# Tuning a minibinder against an HxlR-type helix-turn-helix protein

The target was an HTH hxlR-type domain-containing protein from Actinomycetes. Its site was a largely helical surface, with aromatic and aliphatic side chains bordered by polar residues and loops.

Target sequence: MNSIHDDACPSFEDTLELIGRRWTGSVLKAAAQGARRFGEYRAMIDGISDRLLSQRLKELEAVGLIERTVIPTTPVQIRYQLAPDGQALLDALLPLAQWSMHRSGPRGAGRILSST

The binder was a 65-residue minibinder with two helices.

Starting sequence: NNERGLTPGERERLKQRIIRALEKAISYFAREFRERKAAGDPRGAQLAKELEMFLREFLAEVKAQ

Predicted structure:
């Protein structure tokens, strides 16, 4: 009962949790590299399940970092593109990945962001 | 330190690049907050403010190093 009040809109804490959650950086990077359709994201992100990829894309759309577009073709196409807010966030995060790589050596955390 | 691969000058330049990138993004979201509020988009404005605040916390941590 106590959690009913929390609900419909993301809070600051929810947004912070999403940004730090596994796969969020990989999805944003794939979007920046031109992924649009679900299968393209899946191909670019080794190890992610379809369920988690779908969940991350929906979460990122909900906070405005990814835009979902329906293309009215036959059959209908759905595309997920990096939103301007998503690009602005990713641009701030890329130098941080480089900082981690230089502290950790060539195989460090920077490979997560810079190898694509 | 060979494993780090950076001279002190290179490390300072990377730090300043990080600061500039964070400041640029903070400015973007601060501007978006004002514009979305003026346009009658309170949800979009709130999200922009949250991202600005997140980045300001990061910037403070980087500058304290």
């Amino acid at each position: 009962m106590n959690s009913i009040h929390d609900d419909a809109c993301p809070s600051f804490e929810d947004t912070l949790e999403l940004i730090g959650r596994r796969w969020t950086g990989s999805v944003l990077k794939a979007a920046a590299q031109g992924a649009r359709r679900f299968g393209e994201y899946r191909a670019m992100i080794d190890g992610i399940s379809d369920r988690l990829l779908s969940q991350r894309l929906k979460e990122l759309e909900a906070v405005g970092l990814i835009e979902r577009t329906v293309i009215p073709t036959t059959p209908v196409q759905i595309r997920y593109q990096l939103a301007p807010d998503g690009q602005a966030l990713l641009d701030a995060l890329l130098p941080l990945a480089q900082w981690s790589m230089h502290r950790s050596g060539p195989r460090g955390a920077g490979r997560i962001l810079s190898s694509t | 330190n060979n494993e780090r691969g950076l001279t002190p000058g290179e490390r300072e330049r990377l730090k300043q690049r990080i600061i500039r990138a964070l400041e640029k993004a903070i400015s973007y979201f601060a501007r978006e907050f004002r514009e979305r509020k003026a346009a009658g988009d309170p949800r979009g404005a709130q999200l922009a403010k949250e991202l600005e605040m997140f980045l300001r916390e990061f910037l403070a941590e980087v500058k304290a190093q």

All structures and outcomes here were computed predictions, and none was measured in a laboratory.

In the starting design, helix 1 ran from target Trp99 past Pro95 to Asp85, while helix 2 lay against target Val63, Phe12, Leu16 and Ile19. Each trial mutated the baseline, meaning the best design so far, and was compared with it. Residues below belong to the binder unless identified as the target's.

## Along the two binder helices

Trial 1 combined Arg17 to Thr with Arg43 to Leu. Arg17 had grazed target Gln98, and Arg43 had hydrogen-bonded to the backbone of target Ala62. The predicted binding verdict was strongly unfavorable. The variant could not be placed reliably on the target. A leucine side chain cannot donate a hydrogen bond, which may have mattered, but neither mutation was tested alone.

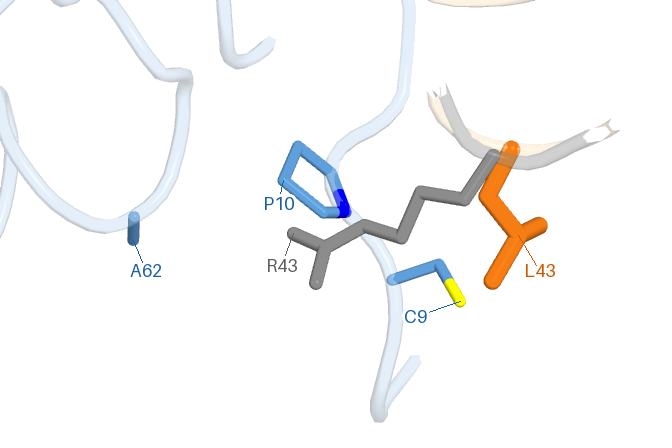
Arg43 to Leu is overlaid on the baseline pose, with the old side chain gray, the new one orange, and target Cys9, Pro10 and Ala62 blue. Here and below, any dashes link polar atoms that lie close in one sampled model; the text follows the consensus of the predictions, so the two can differ.

Trial 2 changed Ala21 to Phe, where the alanine had lightly touched target Asp91, Ala92 and Pro95. The variant behaved in the prediction as a severely compromised binder. Its position on the target was uncertain. A methyl group facing a helix so closely probably left no room for an aromatic ring.

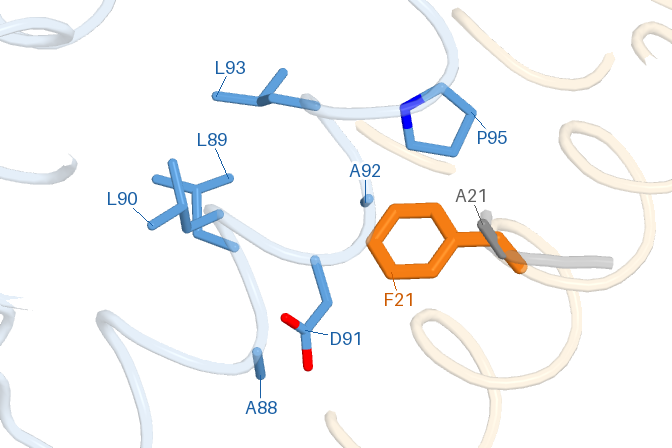
Ala21 to Phe is overlaid on the baseline pose near target Asp91, Ala92 and Pro95.

Trial 3 changed Glu50 to Asn, where the glutamate had rested against target Phe12. The mutation greatly strengthened predicted binding and entered the baseline. Asn50 kept that contact, lay against target Thr15, and hydrogen-bonded to both that threonine and the backbone of target Pro10. The binder shifted, bringing Gln46 and Leu47 against target Cys9 and Met53 against target Phe12. A short, neutral amide probably suited this spot because it can donate as well as accept hydrogen bonds, without burying a charge.

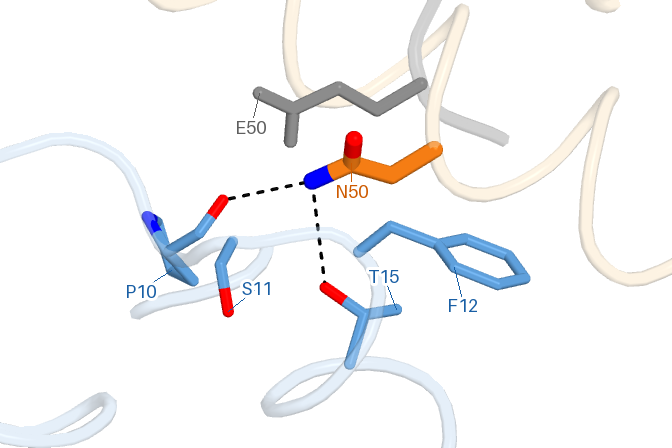
Glu50 to Asn is shown with target Pro10, Ser11, Phe12 and Thr15.

## The N-terminal loop and helix 1

Trial 4 changed Glu3 to Arg, at a loop position with no persistent target contact. Predicted affinity stayed about level with the baseline, which was retained. Arg3 found no steady partner either, which probably explained why reversing the charge mattered so little.

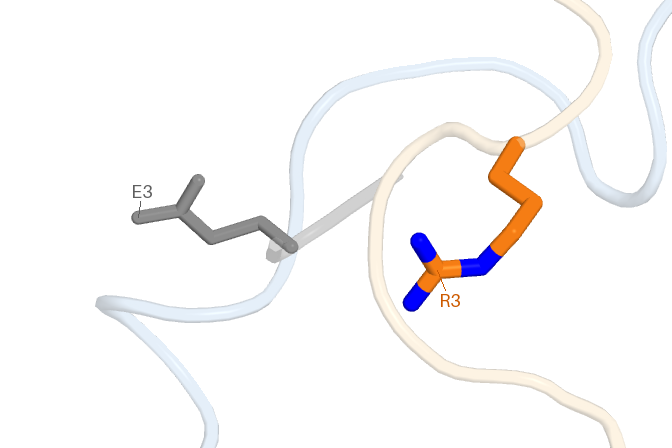
Glu3 to Arg is shown with the old binder overlaid on the new pose and no target residue near enough to draw.

Trial 5 changed Ile18 to Met, where the isoleucine had nestled against target Pro95, Leu96 and Trp99. Computed affinity held, and the mutation was not kept. Met18 reached the same residues, suggesting that one nonpolar side chain could stand in for another here.

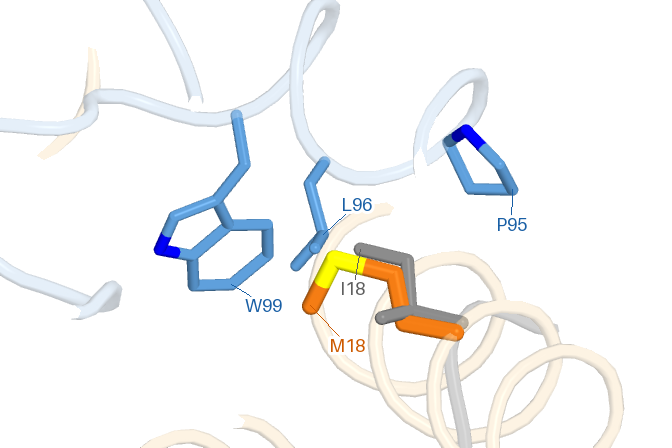
Ile18 to Met is shown with target Pro95, Leu96 and Trp99.

Trial 6 paired Phe29 to Trp with Glu57 to Asn. Phe29 had lain against target Asp85 and Ala88, while Glu57, on helix 2, had brushed target Phe12, Leu16 and Pro106. Relative to the baseline, the pair was predicted to bind far worse. No dependable binding arrangement emerged. The larger indole may have crowded the target helix, although the change at position 57 could also have contributed.

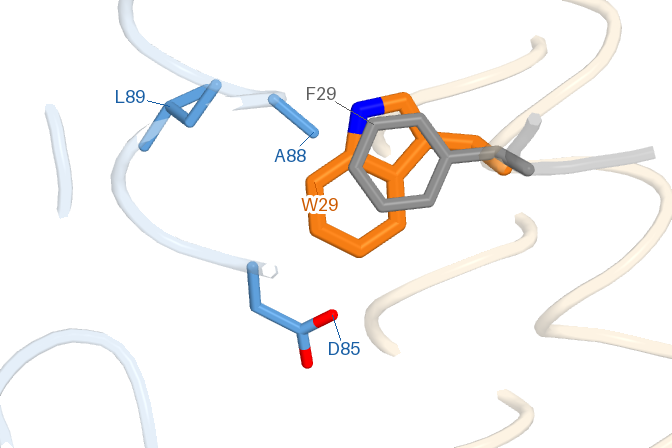
Phe29 to Trp is shown with target Asp85, Ala88 and Leu89.

## Helix 2 and its neighbors

Trial 7 combined Phe54 to Met with Glu61 to Asp. Phe54 had contacted target Leu16, Ile19 and Leu89, and Glu61 had met target Ser104. The modelled verdict was favorable, and both mutations were carried forward. Met54 kept target Leu16 and Ile19, while Asp61 settled against target Pro106. Elsewhere, Leu6 gained contact with target His102, Phe29 with target Leu89, and Glu57 with target Phe12. Flexible methionine may have let the helices seat better than a rigid ring did, but its effect could not be separated from that of Asp61.

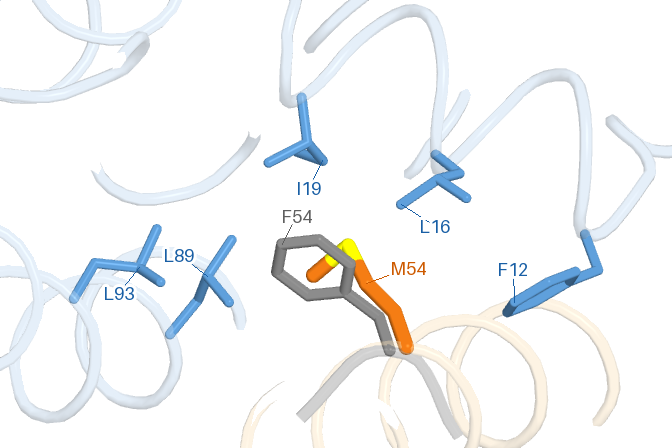
Phe54 to Met is shown with target Phe12, Leu16, Ile19, Leu89 and Leu93.

Trial 8 paired Gln46 to Tyr with Asp61 to Leu. The old residues had touched target Cys9 and Pro106, respectively. The variant was modelled as a much poorer binder. Tyr46 stayed against target Cys9 and added a hydrogen bond to the backbone of target Pro10, but Leu61 had no stable partner. Packing was also lost between Lys15 and target Trp99, Asn50 and target Thr15, and Glu57 and target Phe12. These scattered losses apparently outweighed the local gain.

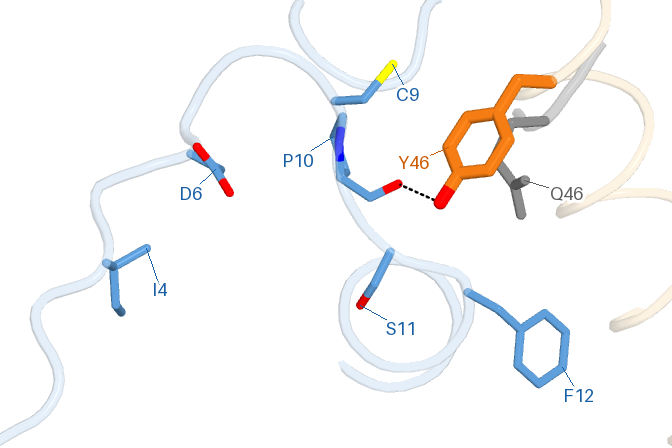
Gln46 to Tyr is shown with target Cys9, Pro10 and their neighbors.

Trial 9 combined Phe29 to Tyr with Leu47 to Lys. Phe29 had covered target Asp85, Ala88 and Leu89, and Leu47 had sat against target Pro10 and Val63. The mutations greatly weakened predicted binding. The resulting complex was too uncertain to read contacts from. Both changes put polar groups where nonpolar ones had packed, so either might have been costly to bury.

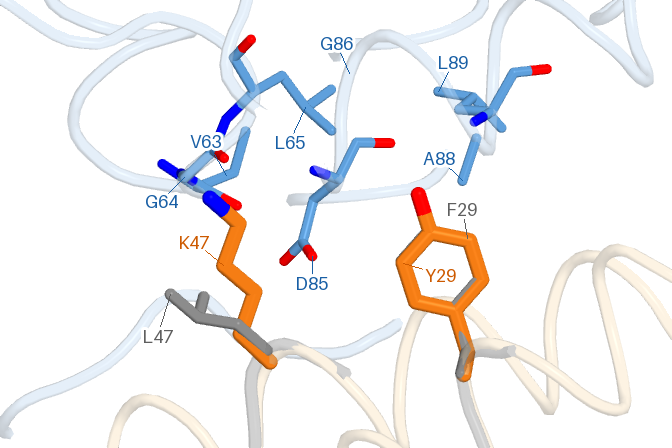
Phe29 to Tyr and Leu47 to Lys are overlaid on the baseline pose near target Val63, Leu65, Asp85, Ala88 and Leu89.

## Around target Trp99 and His102

Trial 10 changed Arg4 to Asp, where the arginine had skimmed target His102. Expected affinity remained roughly level, and the baseline stood. Asp4 made only glancing contact with target His102 and Arg103, probably too little for its negative charge to help. The hydrogen bond from Arg17 to target Gln98 disappeared without an evident penalty.

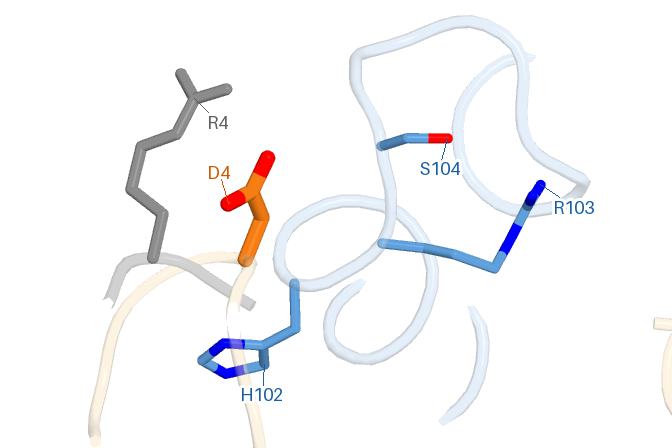
Arg4 to Asp is shown with target His102, Arg103 and Ser104.

Trial 11 paired Ile18 to Ala with Leu47 to Ile. Ile18 had contacted target Pro95, Leu96 and Trp99, and Leu47 had contacted target Pro10 and Val63. As a result of the pair, predicted affinity increased, and both joined the baseline. Ala18 retained only target Pro95, while Ile47 kept the leucine's partners. Ala21 now rested on target Pro95 and Arg43 on target Pro10, and Asn50 added a hydrogen bond to the backbone of target Ser11. In exchange, Leu14 lost its packing and Gln65 its hydrogen bond with target Trp99, and Phe58 left target Leu16. A subtle reseating, caused by either mutation or both, may have been worth more than the contacts surrendered.

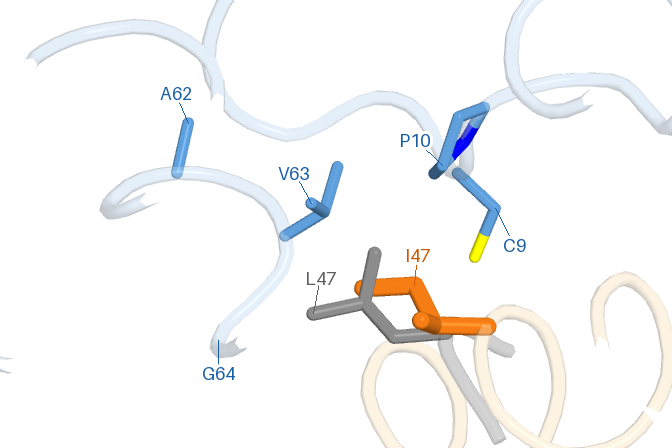
Leu47 to Ile is shown with target Cys9, Pro10, Ala62 and Val63.

Trial 12 changed Val62 to Tyr, where the valine had leaned on target Trp99. Compared with the baseline, the variant was expected to bind worse. Tyr62 reached target Leu96 as well as Trp99, while Arg17 lost its bond to target Gln98. That loss had been tolerated in trial 10, so the contacts did not readily explain the decline.

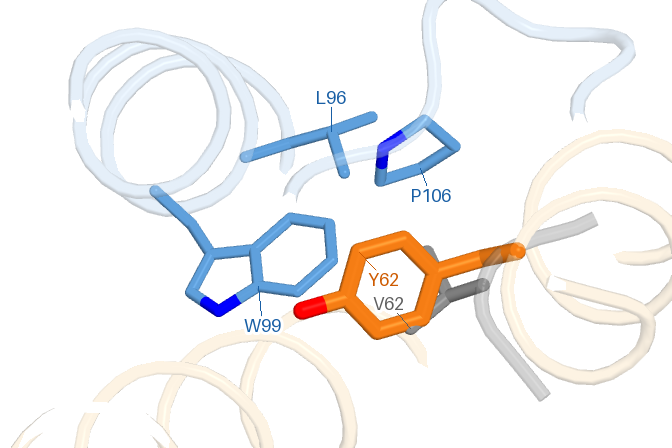
Val62 to Tyr is shown near target Leu96, Trp99 and Pro106, with the old binder overlaid on the new pose.

## The target's aromatic side chains and polar rim

Trial 13 combined Asn50 to His with Met53 to Arg. Both old residues had touched target Phe12, and Asn50 had hydrogen-bonded to target Thr15 and the backbone of target Pro10 and Ser11. The computed binding verdict was unfavorable. His50 lay against target Phe12 and Thr15 without those bonds, Arg53 made no lasting contact, and Ile47 left target Pro10. Losing the amide's bonding geometry, the methionine's packing, or both was the likely cause.

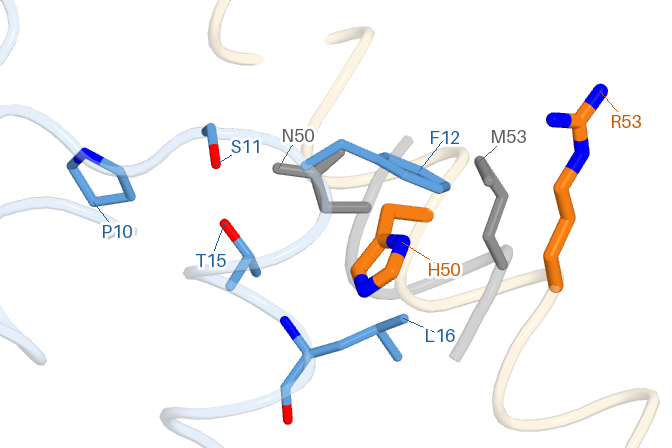
Asn50 to His and Met53 to Arg are shown with target Pro10, Ser11, Phe12 and Thr15.

Trial 14 paired Leu14 to Phe with Val62 to Leu. Leu14 had met target Gln98 and His102, and Val62 had met target Trp99. In the prediction, the variant behaved much like the baseline and was not adopted. Phe14 added target Trp99 to the existing partners, and Leu62 kept the valine's contact. This end of the interface seemed to accept these larger nonpolar groups without rewarding them.

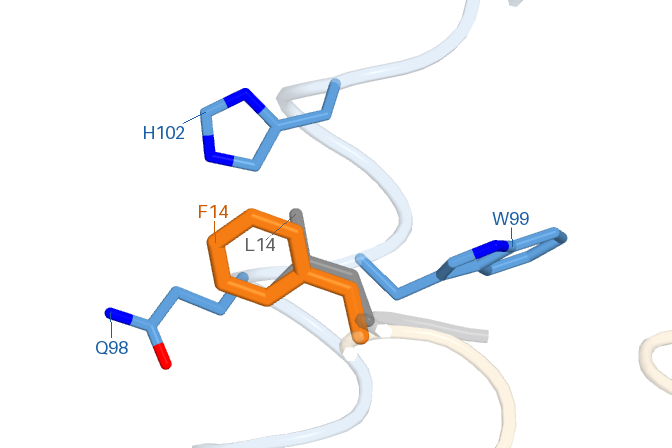
Leu14 to Phe is shown with target Gln98, Trp99 and His102.

Trial 15 combined Tyr28 to Met with Arg43 to Trp. Tyr28 had rested on target Asp85 and Ala88, hydrogen-bonding to the aspartate, while Arg43 had touched target Pro10 and bonded to the backbone of target Ala62. The pair sharply weakened modelled binding. Met28 kept only target Ala88, Trp43 lay against target Cys9 and Pro10, and Arg17 lost its bond to target Gln98. Neither new residue preserved its predecessor's hydrogen bond, suggesting that packing alone was a poor substitute at one or both positions.

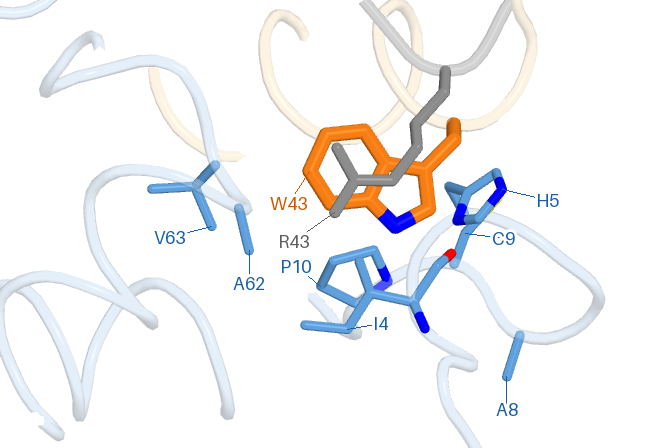
Arg43 to Trp is shown with target Cys9, Pro10, Ala62 and Val63.

Trial 16 paired Tyr28 to Ile with Met53 to Trp. Tyr28 had engaged target Asp85 and Ala88, and Met53 had adjoined target Phe12. Predicted affinity sank far below the baseline. No trustworthy placement of the binder was found. The missing tyrosine hydroxyl was a plausible cause, as in trial 15, though a bulky Trp53 might also have interfered.

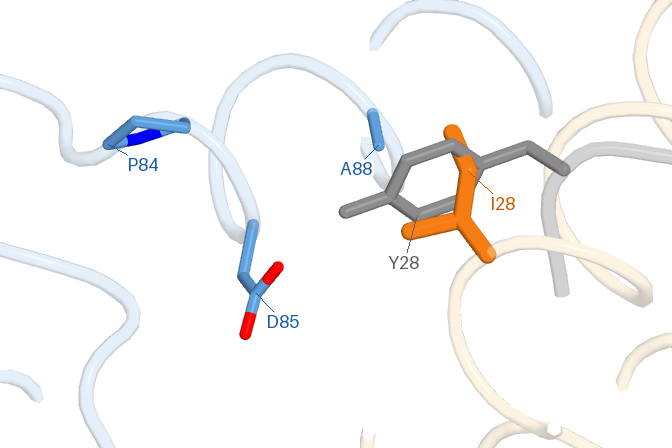
Tyr28 to Ile is shown with target Pro84, Asp85 and Ala88.

## The nonpolar patch at target Ile19

Trial 17 combined Pro42 to Ile with Met54 to Val. Pro42 had lacked a steady partner, while Met54 had contacted target Phe12, Leu16 and Ile19. Computed affinity held, leaving the baseline in place. Ile42 remained unengaged, and Val54 kept the methionine's partners while adding target Thr15. Leu14, Leu55 and Phe58 gained contact with target Trp99, Leu89 and Leu16, respectively, but Arg43 and Ile47 left target Pro10 and Arg17 lost its bond to target Gln98. The gains and losses may have cancelled.

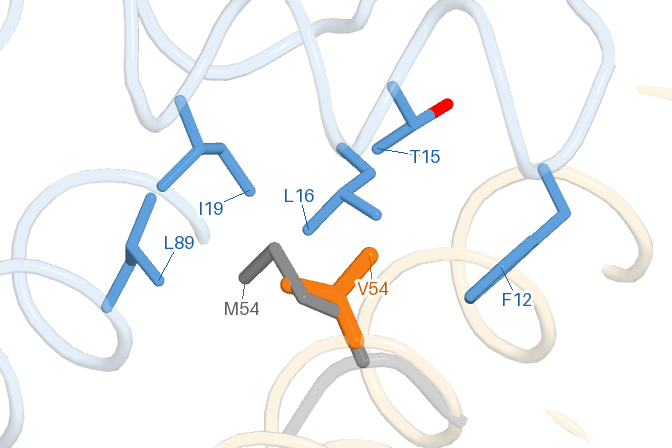
Met54 to Val is shown with target Phe12, Thr15, Leu16, Ile19 and Leu89.

Trial 18 paired Lys15 to Asn with Leu51 to Phe. Lys15 had lain along target Trp99, and Leu51 against target Thr15 and Ile19. The variant was predicted to bind about as well as the baseline and was not kept. Asn15 still met target Trp99, while Phe51 additionally reached target Val63, Leu65 and Leu89. Leu55 also gained target Leu89, Ala18 traded target Pro95 for Trp99, and Asn50 lost its bond to the backbone of target Ser11. Broader packing may have been offset by a poorer fit elsewhere.

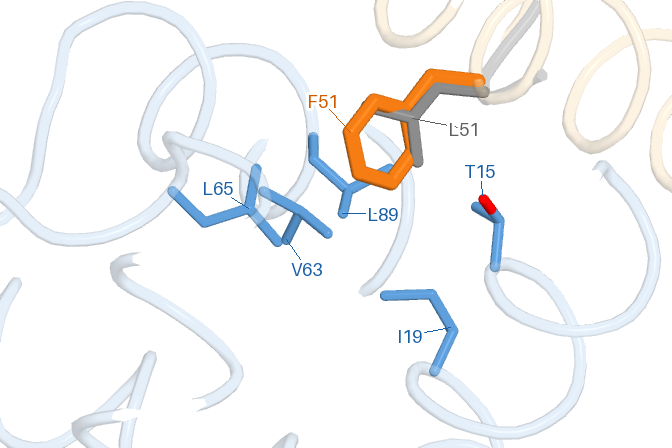
Leu51 to Phe is shown with target Thr15, Ile19, Val63, Leu65 and Leu89.

## The interface as a whole

The best design was the baseline from trial 11, carrying Ile18 to Ala, Leu47 to Ile, Glu50 to Asn, Phe54 to Met and Glu61 to Asp. Its interface was modelled with confidence, and it was predicted to bind far better than the start.

Final sequence: NNERGLTPGERERLKQRAIRALEKAISYFAREFRERKAAGDPRGAQIAKNLEMMLREFLADVKAQ

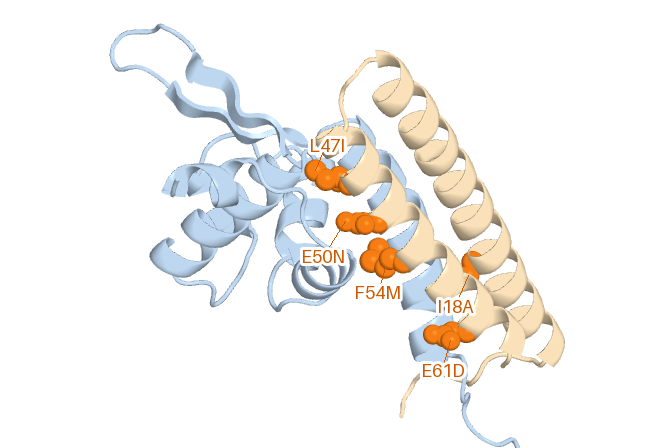
The final complex is shown with the target pale blue, the binder pale orange, and side chains that differ from the start as orange spheres.

On helix 2, the predictions most clearly favored a short, neutral amide at position 50, bonding to target Thr15 and the backbone of target Pro10 and Ser11. This was the only improvement traced to a single mutation. Around it, they favored nonpolar side chains: Ile47 against target Pro10 and Val63, Met53 against target Phe12, and Leu51 and Met54 against target Ile19. Phe51 and Val54 were each tolerated within a pair. Arg43 supplied a hydrogen bond to the backbone of target Ala62, while Phe58 and Val62 covered target Leu96 and Trp99.

On helix 1, the predictions favored a small residue at position 21 and accepted several nonpolar sizes at position 18, both facing target Pro95. The preferred design surrounded target Asp85 with the hydroxyl of Tyr28, the ring of Phe29 and a salt bridge from Arg36, which was never varied.

The predictions argued against the aromatic rings tried at positions 21 and 62. Less certainly, because the mutations came in pairs, they disfavored positive charges at 47 and 53, larger rings at 29, and removal of the hydrogen bonds at 28, 43 and 50. Charge reversals in the N-terminal loop made little difference, and extra contacts alone did not ensure better predicted binding.